User: The target is Regulator of ribonuclease activity A from Shewanella sediminis.

Target sequence: MEYNTSELCDTYIDVVDVVEPMFSNYGGCNSFGGSISTIKCFEDNGLIAEALQQDGEGKVLLVDGGGSLRRALLDASIAQLAVDNKWEGIIIYGSVRDVDALEDLDIGIQALASIPVGADENSVGELEIPVNFGGVTFLPLDHVYADNTGIILSPEPLDME

Starting minibinder: MPMSDEEYREELLELIEQFLEELGFPPHEIERIIKYFEKNFDKAESFLEQLREERRQGFFRRR

Predicted starting complex, target first:
């Protein structure tokens, strides 16, 4: 599905929340959207890898990594799990690595920055709780839509024309 | 006398609401968060603990 966040904002101005413009696209899909599953973690990607092993069709994994840029929460092998399990996209309030490999994957990936240092794998954090970043509070099962212009959140699914 | 499950649930949600107010969340976001936990109460304790841990570590999400 191809999304246009500018058009969605124009149509649904009274419904959507707009995430502060701080993310870049690192994945192979320029636009993506879906129902969110949330993770809260800090410099540890164990829960991310666990979540992405589950069926992700129609879903976006939304990770509040605390905004830390020091250790990448996503690498090519973990992103490949997401592709294999049909995730629509991954949004990370944090860093990623292996960006040359990520851009070749059939999935949307947005993050704050890239860093070559990997994260801990101790699975510390929490799944499926509300998270807050970019001036927006995200609840599990809300819907996000992203493209190269930005990221928006809606409590309900939105229709592209 | 042990607190009923309903009384405990109400007190925990009130604590979460108060903490979110202290952290500066807007009322409409607080309302959405509380409504989420009314339907998903098993996550409420872990959410409060994560907020407390962030405060102890000096992480501020709404700067």

All structures and outcomes here are computed predictions, untested by experiment.

What affinity change is expected from mutating the binder Y to W at position 36, K to Q at 43 and Q to S at 50?

Reply: A predicted decrease, so the starting design remains the reference. W36 still rests on target P130, L139 and P140 but loses tyrosine's hydrogen bond to the E128 backbone. Q43 bonds to that backbone but gives up lysine's salt bridge to target E126 and its packing on I129. S50 meets target K40. No single mutation can be blamed.

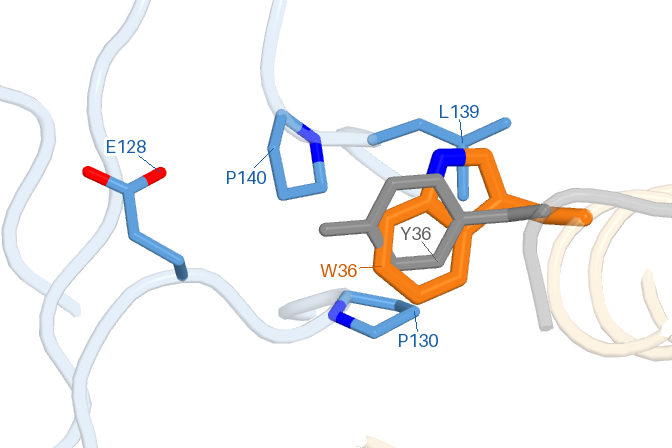
Y to W at position 36 near target E128, P130, L139 and P140, with the old side chain gray, the new one orange and target residues blue. Throughout, dashed lines are the polar contacts of just the one model drawn; some don't hold up in repeat predictions, and the text doesn't count them.

User: Would R to Y at position 61 be preferred over the reference?

Reply: No; neither is predicted to bind better, and the reference stays. This loop arginine pairs with target D64 and bonds to the N132 backbone, but sits near positively charged K40. Tyrosine simply leans on N132, so the lost attractions may be offset by packing and reduced repulsion.

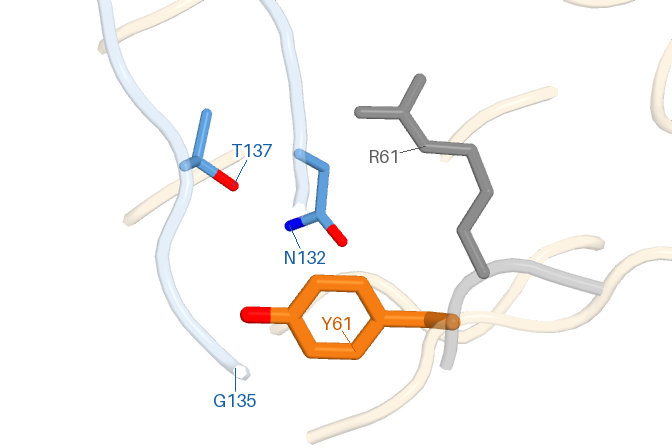
R to Y at position 61 near target N132, G135 and T137, with the old binder overlaid on the new pose.

User: Does binding get worse or better with R to Y at position 32, E to Q at 54 and R to Y at 62?

Reply: Far worse, most likely, and no reliable pose emerges. In the reference, R32 in helix 2 pairs with target D142, E54 in helix 3 pairs with target K40, and R62 touches target N132. Removing both salt bridges may leave the helices poorly anchored.

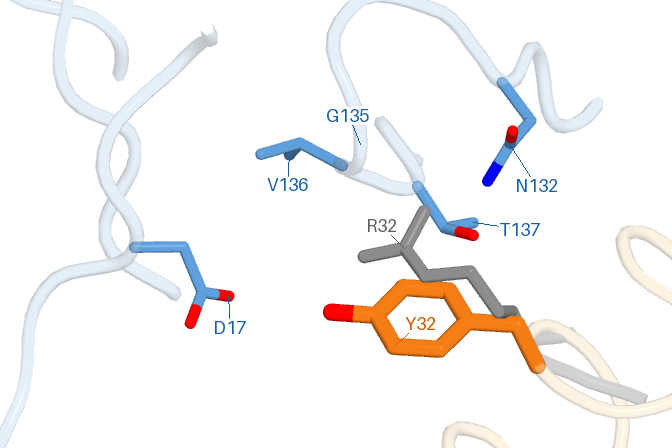
R to Y at position 32 near target D17, N132 and T137, with the old binder overlaid on the new pose.

User: What consequence do Y to W at position 36, K to Q at 43 and R to Y at 61 have for binding?

Reply: Predicted binding becomes much weaker. W36 extends its packing to target I129 but loses the backbone bond to E128. Q43 and Y61 forfeit salt bridges to target E126 and D64, respectively. New packing elsewhere apparently cannot compensate.

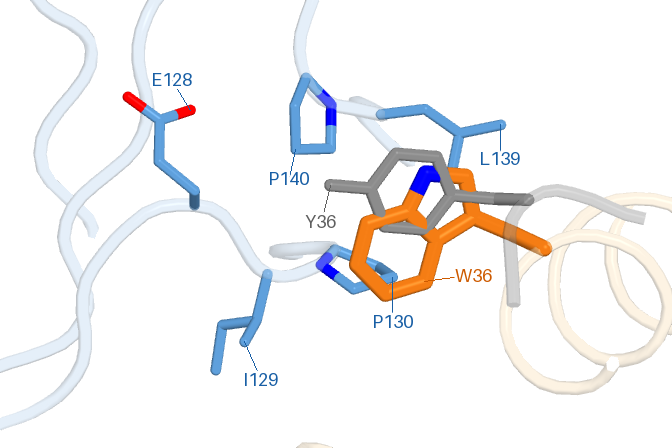
Y to W at position 36 near target E128, I129, P130, L139 and P140.

User: Does combining Q to R at position 18, F to Y at 47 and R to Q at 62 help or hurt?

Reply: It helps slightly in the prediction, and this becomes the reference. Position 18 in helix 1 has no stable target contact either way. Y47 in helix 3 covers target I129 and P130 as phenylalanine does, and Q62 lets go of target N132. These contacts do not explain the gain.

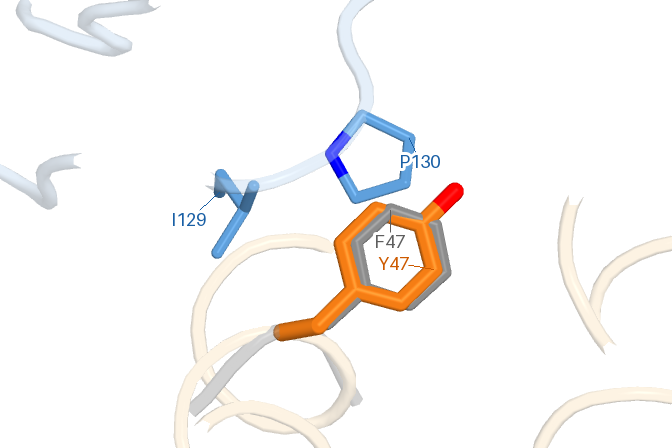
F to Y at position 47 near target I129 and P130.

User: Characterise the effect of R to W at position 32, K to H at 43 and E to Y at 54.

Reply: Very unfavourable: predicted binding suffers, and the binder cannot be placed with confidence. The original side chains form salt bridges with target D142, E126 and K40, respectively. Largely uncharged rings are probably poor partners for those charges.

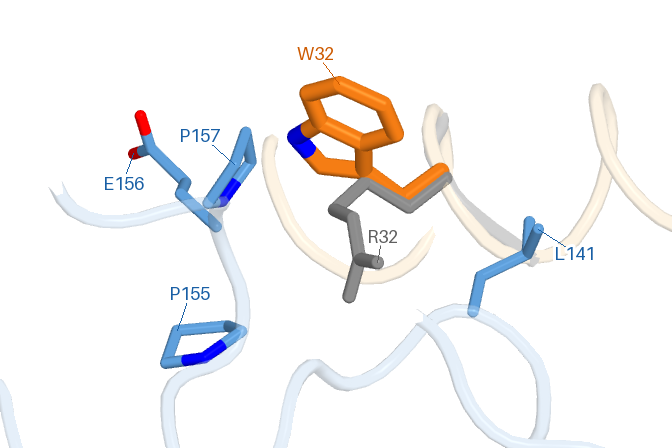
R to W at position 32 near target L141, P155, E156 and P157, with the old binder overlaid on the new pose.

User: What affinity change is expected from S to I at position 46, F to I at 59 and R to Y at 61?

Reply: None to speak of is predicted, so the reference stays. Position 46 lies against target E126 either way, while 59 stays unengaged. Y61 reaches target N132, whereas R61 has no lasting partner in this reference. Binder F25 loses its own N132 contact, perhaps making an even trade.

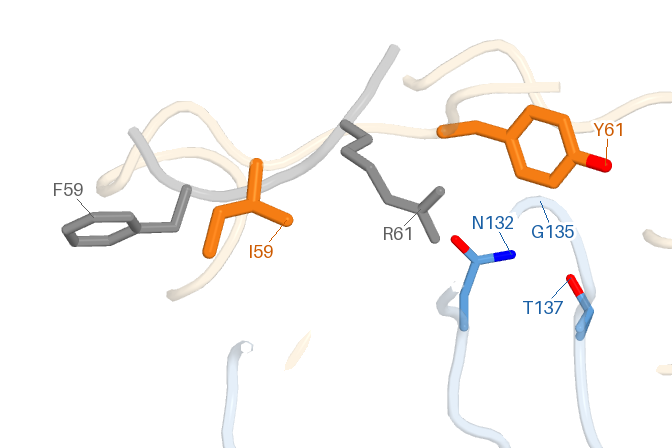
R to Y at position 61 and F to I at 59 near target N132, G135 and T137, with the old binder overlaid on the new pose.

User: Would a variant with R to Y at position 32, F to L at 37 and R to W at 61 be preferred?

Reply: No, the reference is predicted to bind far better, and the variant's placement is uncertain. It removes the charge that pairs with target D142 and the ring at 37 that rests on target P130. Both belong to helix 2, which may lose its hold.

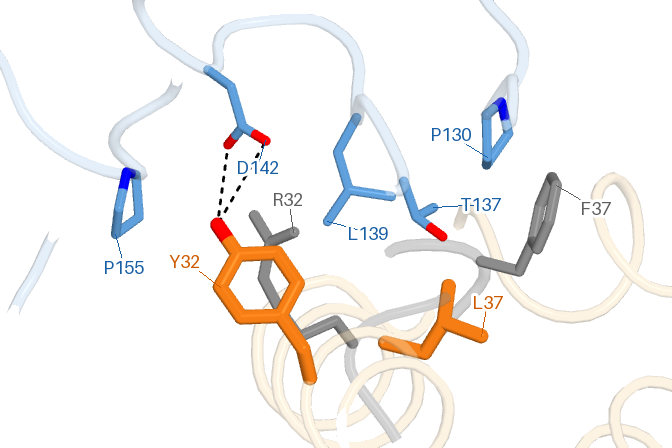
R to Y at position 32 and F to L at 37 near target P130, L139 and D142.

User: Is binding worse or better with F to N at position 25, Y to M at 36 and Y to A at 47?

Reply: Much worse, most likely, with no dependable pose. This step strips away rings that lie on the target: F25 on N132, Y36 on P130, L139 and P140, and Y47 on I129 and P130. Smaller or more flexible side chains probably cover that surface poorly.

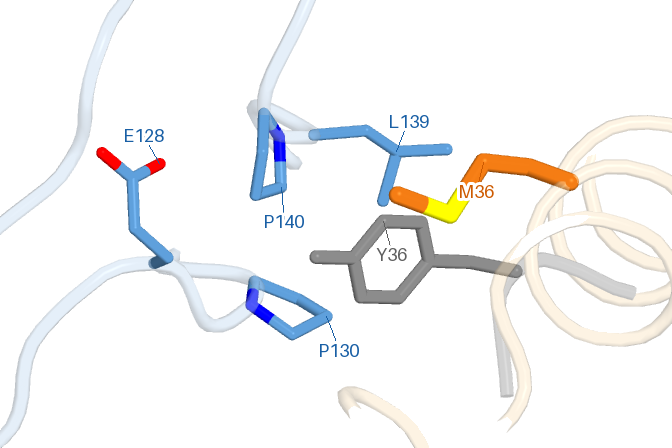
Y to M at position 36 near target E128, P130, L139 and P140.

User: What happens to binding with F to S at position 25, E to Q at 29 and R to V at 32?

Reply: It is predicted to become much weaker. S25 no longer holds target N132. Q29 keeps the hydrogen bond to target T137 and adds others to N132 and the G135 backbone. V32 still touches target L139 but cannot pair with D142. The added bonds seem insufficient to replace the ring and charge.

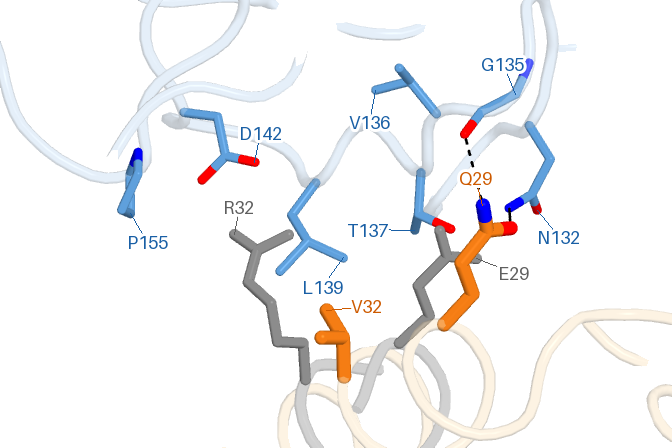
E to Q at position 29 and R to V at 32 near target N132, T137, L139 and D142.

User: Does combining F to Q at position 25, R to Y at 61 and R to Q at 63 help or hurt?

Reply: It hurts predicted binding. Q25 trades packing on target N132 for a hydrogen bond to T137, while binder E29 loses its bond to that threonine. Y61 finds target F42 and R70, and position 63 stays free. Losing the ring at 25 is a plausible cause, though it is not isolated.

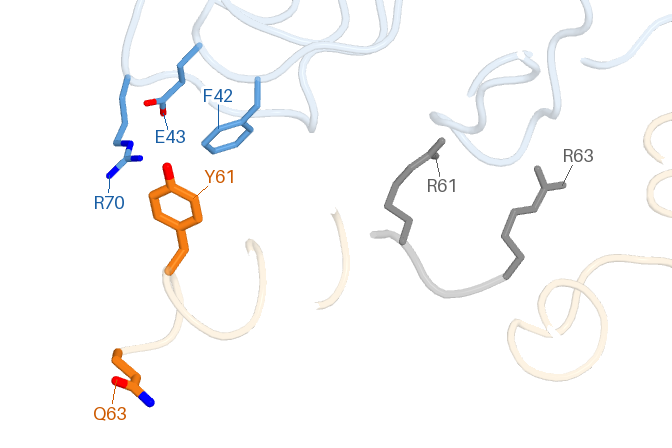
R to Y at position 61 and R to Q at 63 near target F42, E43 and R70, with the old binder overlaid on the new pose.

User: Characterise the effect of Y to W at position 36, F to L at 37 and S to I at 46.

Reply: Favourable: predicted binding improves, and all three mutations enter the reference. W36 covers target P130, L139 and P140 without the backbone bond to E128. L37 loses touch with target P130, and I46 keeps the contact with target E126. The broader indole may suit this nonpolar patch. Earlier losing steps also contain W36, but they replace binder K43 and retain F37, so context seems to matter.

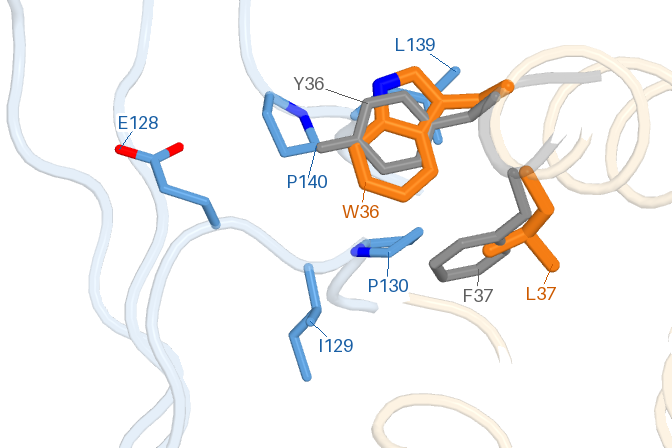
Y to W at position 36 and F to L at 37 near target P130, L139 and P140.

User: What affinity change is expected from R to N at position 32, W to M at 36 and E to R at 54?

Reply: A large predicted decrease, with no trustworthy pose. The binder loses its charged partner for target D142 and its ring over target P130, L139 and P140. Reversing the charge at 54 may also turn attraction to target K40 into repulsion.

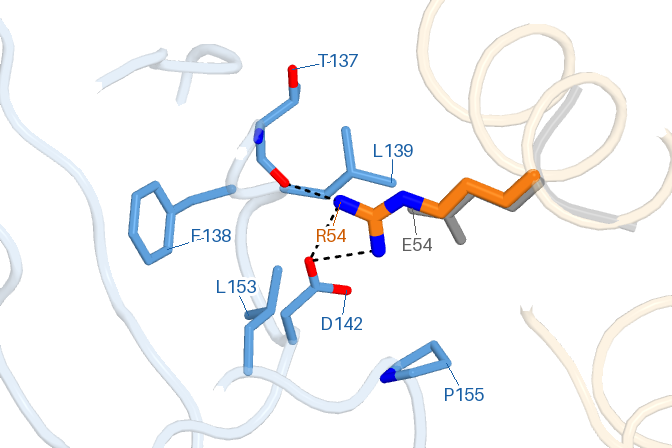
E to R at position 54 near target T137, L139, D142 and P155, with the old binder overlaid on the new pose.

User: Would F to H at position 25, E to W at 29 and R to V at 32 be preferred over the reference?

Reply: No, the reference is expected to bind far better. H25 only grazes target N132, and W29 exchanges the hydrogen bond to target T137 for packing on N132, G135 and V136. V32 again keeps target L139 without the D142 salt bridge, suggesting that nonpolar contact alone is insufficient there.

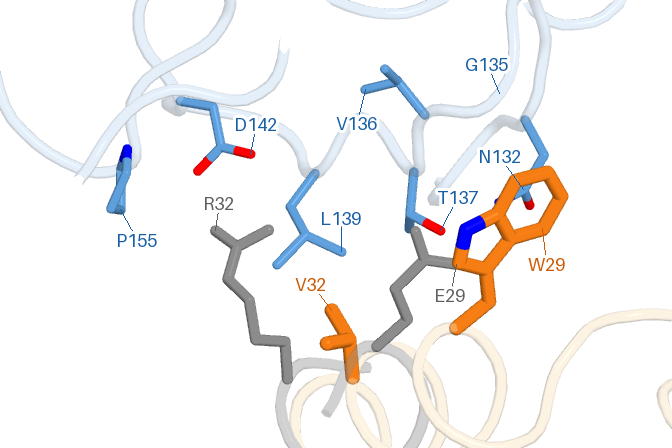
E to W at position 29 and R to V at 32 near target N132, T137, L139 and D142.

User: Does binding get worse or better with E to P at position 6, I to R at 46 and R to F at 61?

Reply: Most likely neither, so the reference stands. Positions 6 and 61 have no persistent target contact before or after. R46 retains the packing on target E126 and adds a salt bridge to it, as does binder K43. Pairing charges also costs them hydration, which may cancel the benefit.

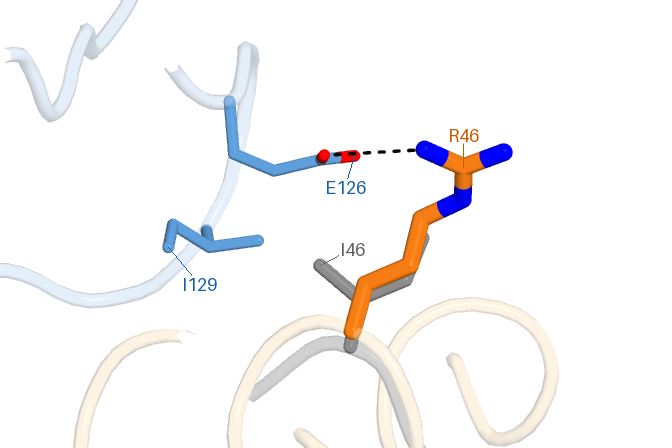
I to R at position 46 near target E126 and I129.

User: What consequence does M to L at position 3 have?

Reply: None; predicted binding is essentially unchanged, and the mutation is not kept. Neither side chain engages the target from this N-terminal loop.

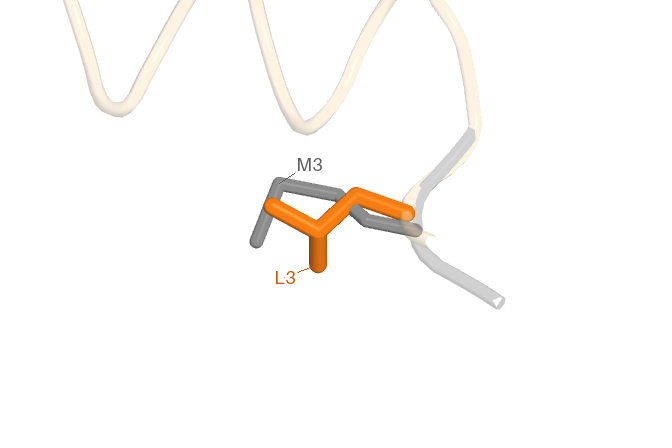
M to L at position 3, with no target residue close enough to draw.

User: Does F to Y at position 25 help or hurt?

Reply: It helps predicted binding slightly, and Y25 joins the reference. The ring stays on target N132 while the pose shifts. Binder E29 gains a hydrogen bond to the target's T137 backbone and binder R61 one to its G135 backbone, while binder E54 loses its salt bridge to target K40. The gain may come from this rearrangement, since the new hydroxyl shows no bond to the target.

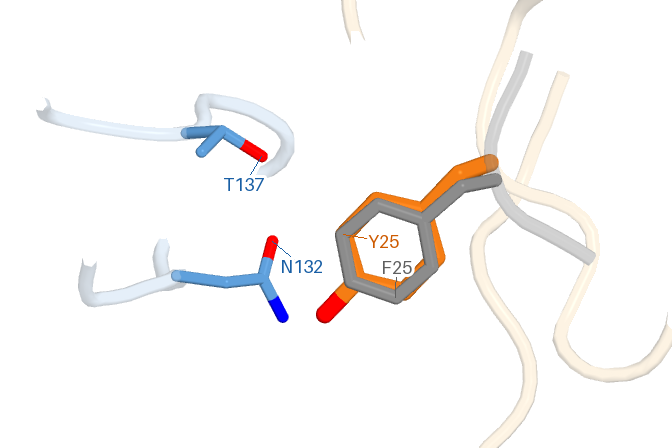
F to Y at position 25 near target N132 and T137.

User: Characterise the effect of H to R at position 28, F to I at 59 and R to Y at 61.

Reply: Slightly unfavourable: predicted binding suffers a little. R28 in helix 2 turns a faint contact with target D17 into a salt bridge, while I59 loses a marginal contact with target N132. Y61 keeps the backbone bond to target G135 and rests on N132, but lacks arginine's hydrogen bonds to N132 and T137. In this pose, that loss may outweigh the gains.

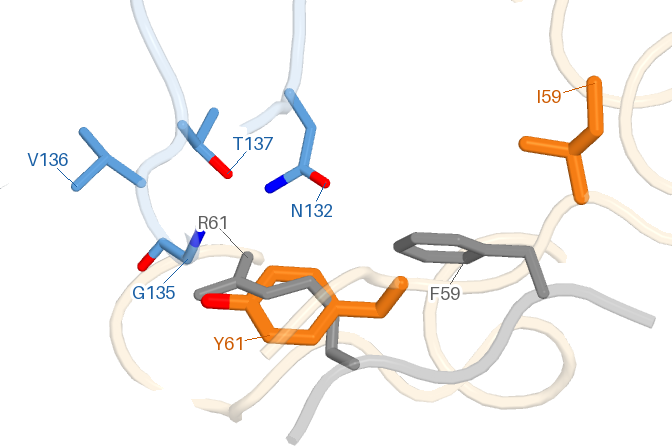
R to Y at position 61 and F to I at 59 near target N132, G135 and T137.

User: What affinity change is expected from E to H at position 29, Q to E at 50 and R to N at 61?

Reply: Little or none is predicted, and the reference stays. H29 keeps a hydrogen bond to target T137 and removes a negative charge near D17, but E50 introduces one near target E126. Position 61 leaves target N132, G135 and T137 for D64, G66 and Y93. The gains and losses plausibly balance.

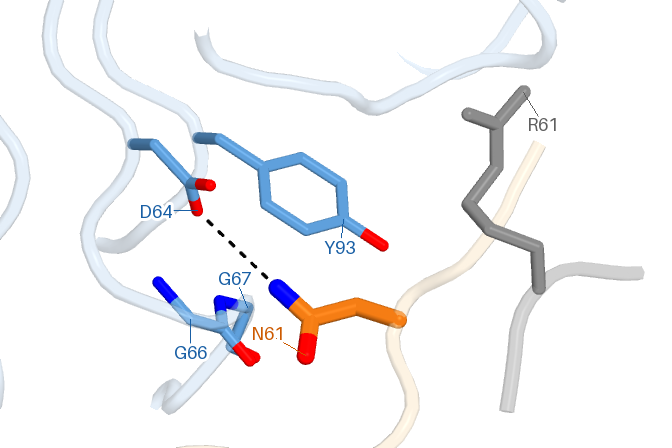
R to N at position 61 near target D64, G66, G67 and Y93, with the old binder overlaid on the new pose.

User: Which design is best overall?

Reply: The current reference, which is predicted to bind far better than the start and has a confidently modelled interface. It carries Q to R at position 18, F to Y at 25, Y to W at 36, F to L at 37, S to I at 46, F to Y at 47 and R to Q at 62.

Final sequence: MPMSDEEYREELLELIERFLEELGYPPHEIERIIKWLEKNFDKAEIYLEQLREERRQGFFRQR

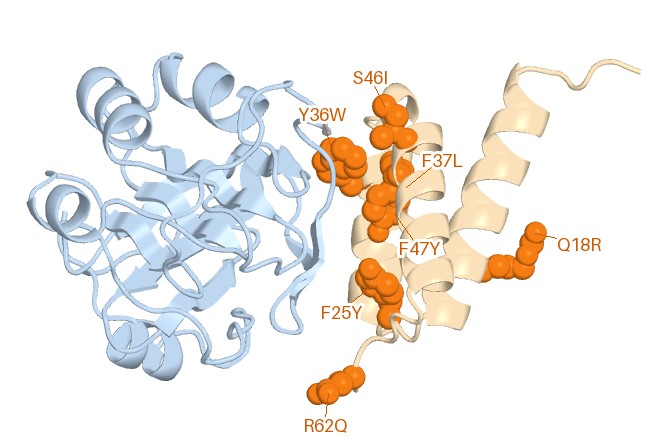
The final complex, with the target pale blue, the binder pale orange and side chains that differ from the start as orange spheres.

User: What does this target want from a binder?

Reply: The predictions favour aromatic packing flanked by polar anchors. The binder's rings are W36 on target P130, L139 and P140, Y47 on target P130, and Y25 on target N132. Of the retained mutations, only tyrosine at 25 shows its slight benefit in isolation.

The favoured anchors are R32, which pairs with target D142 while lying along L139 and P155, and K43, which bonds to the target's L127 backbone and rests on I129. Position 29 appears to suit a hydrogen-bonding partner for target T137. Position 46 accepts isoleucine or arginine against target E126. Binder R61 adds hydrogen bonds in the final pose, though its partners vary and replacing it is often neutral.

The predictions argue most against replacing R32, since every such step fares far worse. They also disfavour replacing K43, putting methionine at 36, or putting asparagine, serine, glutamine or histidine at 25. Each warning is an inference from combined mutations, and the case for keeping binder E54 is less certain still, because it only ever changes together with R32.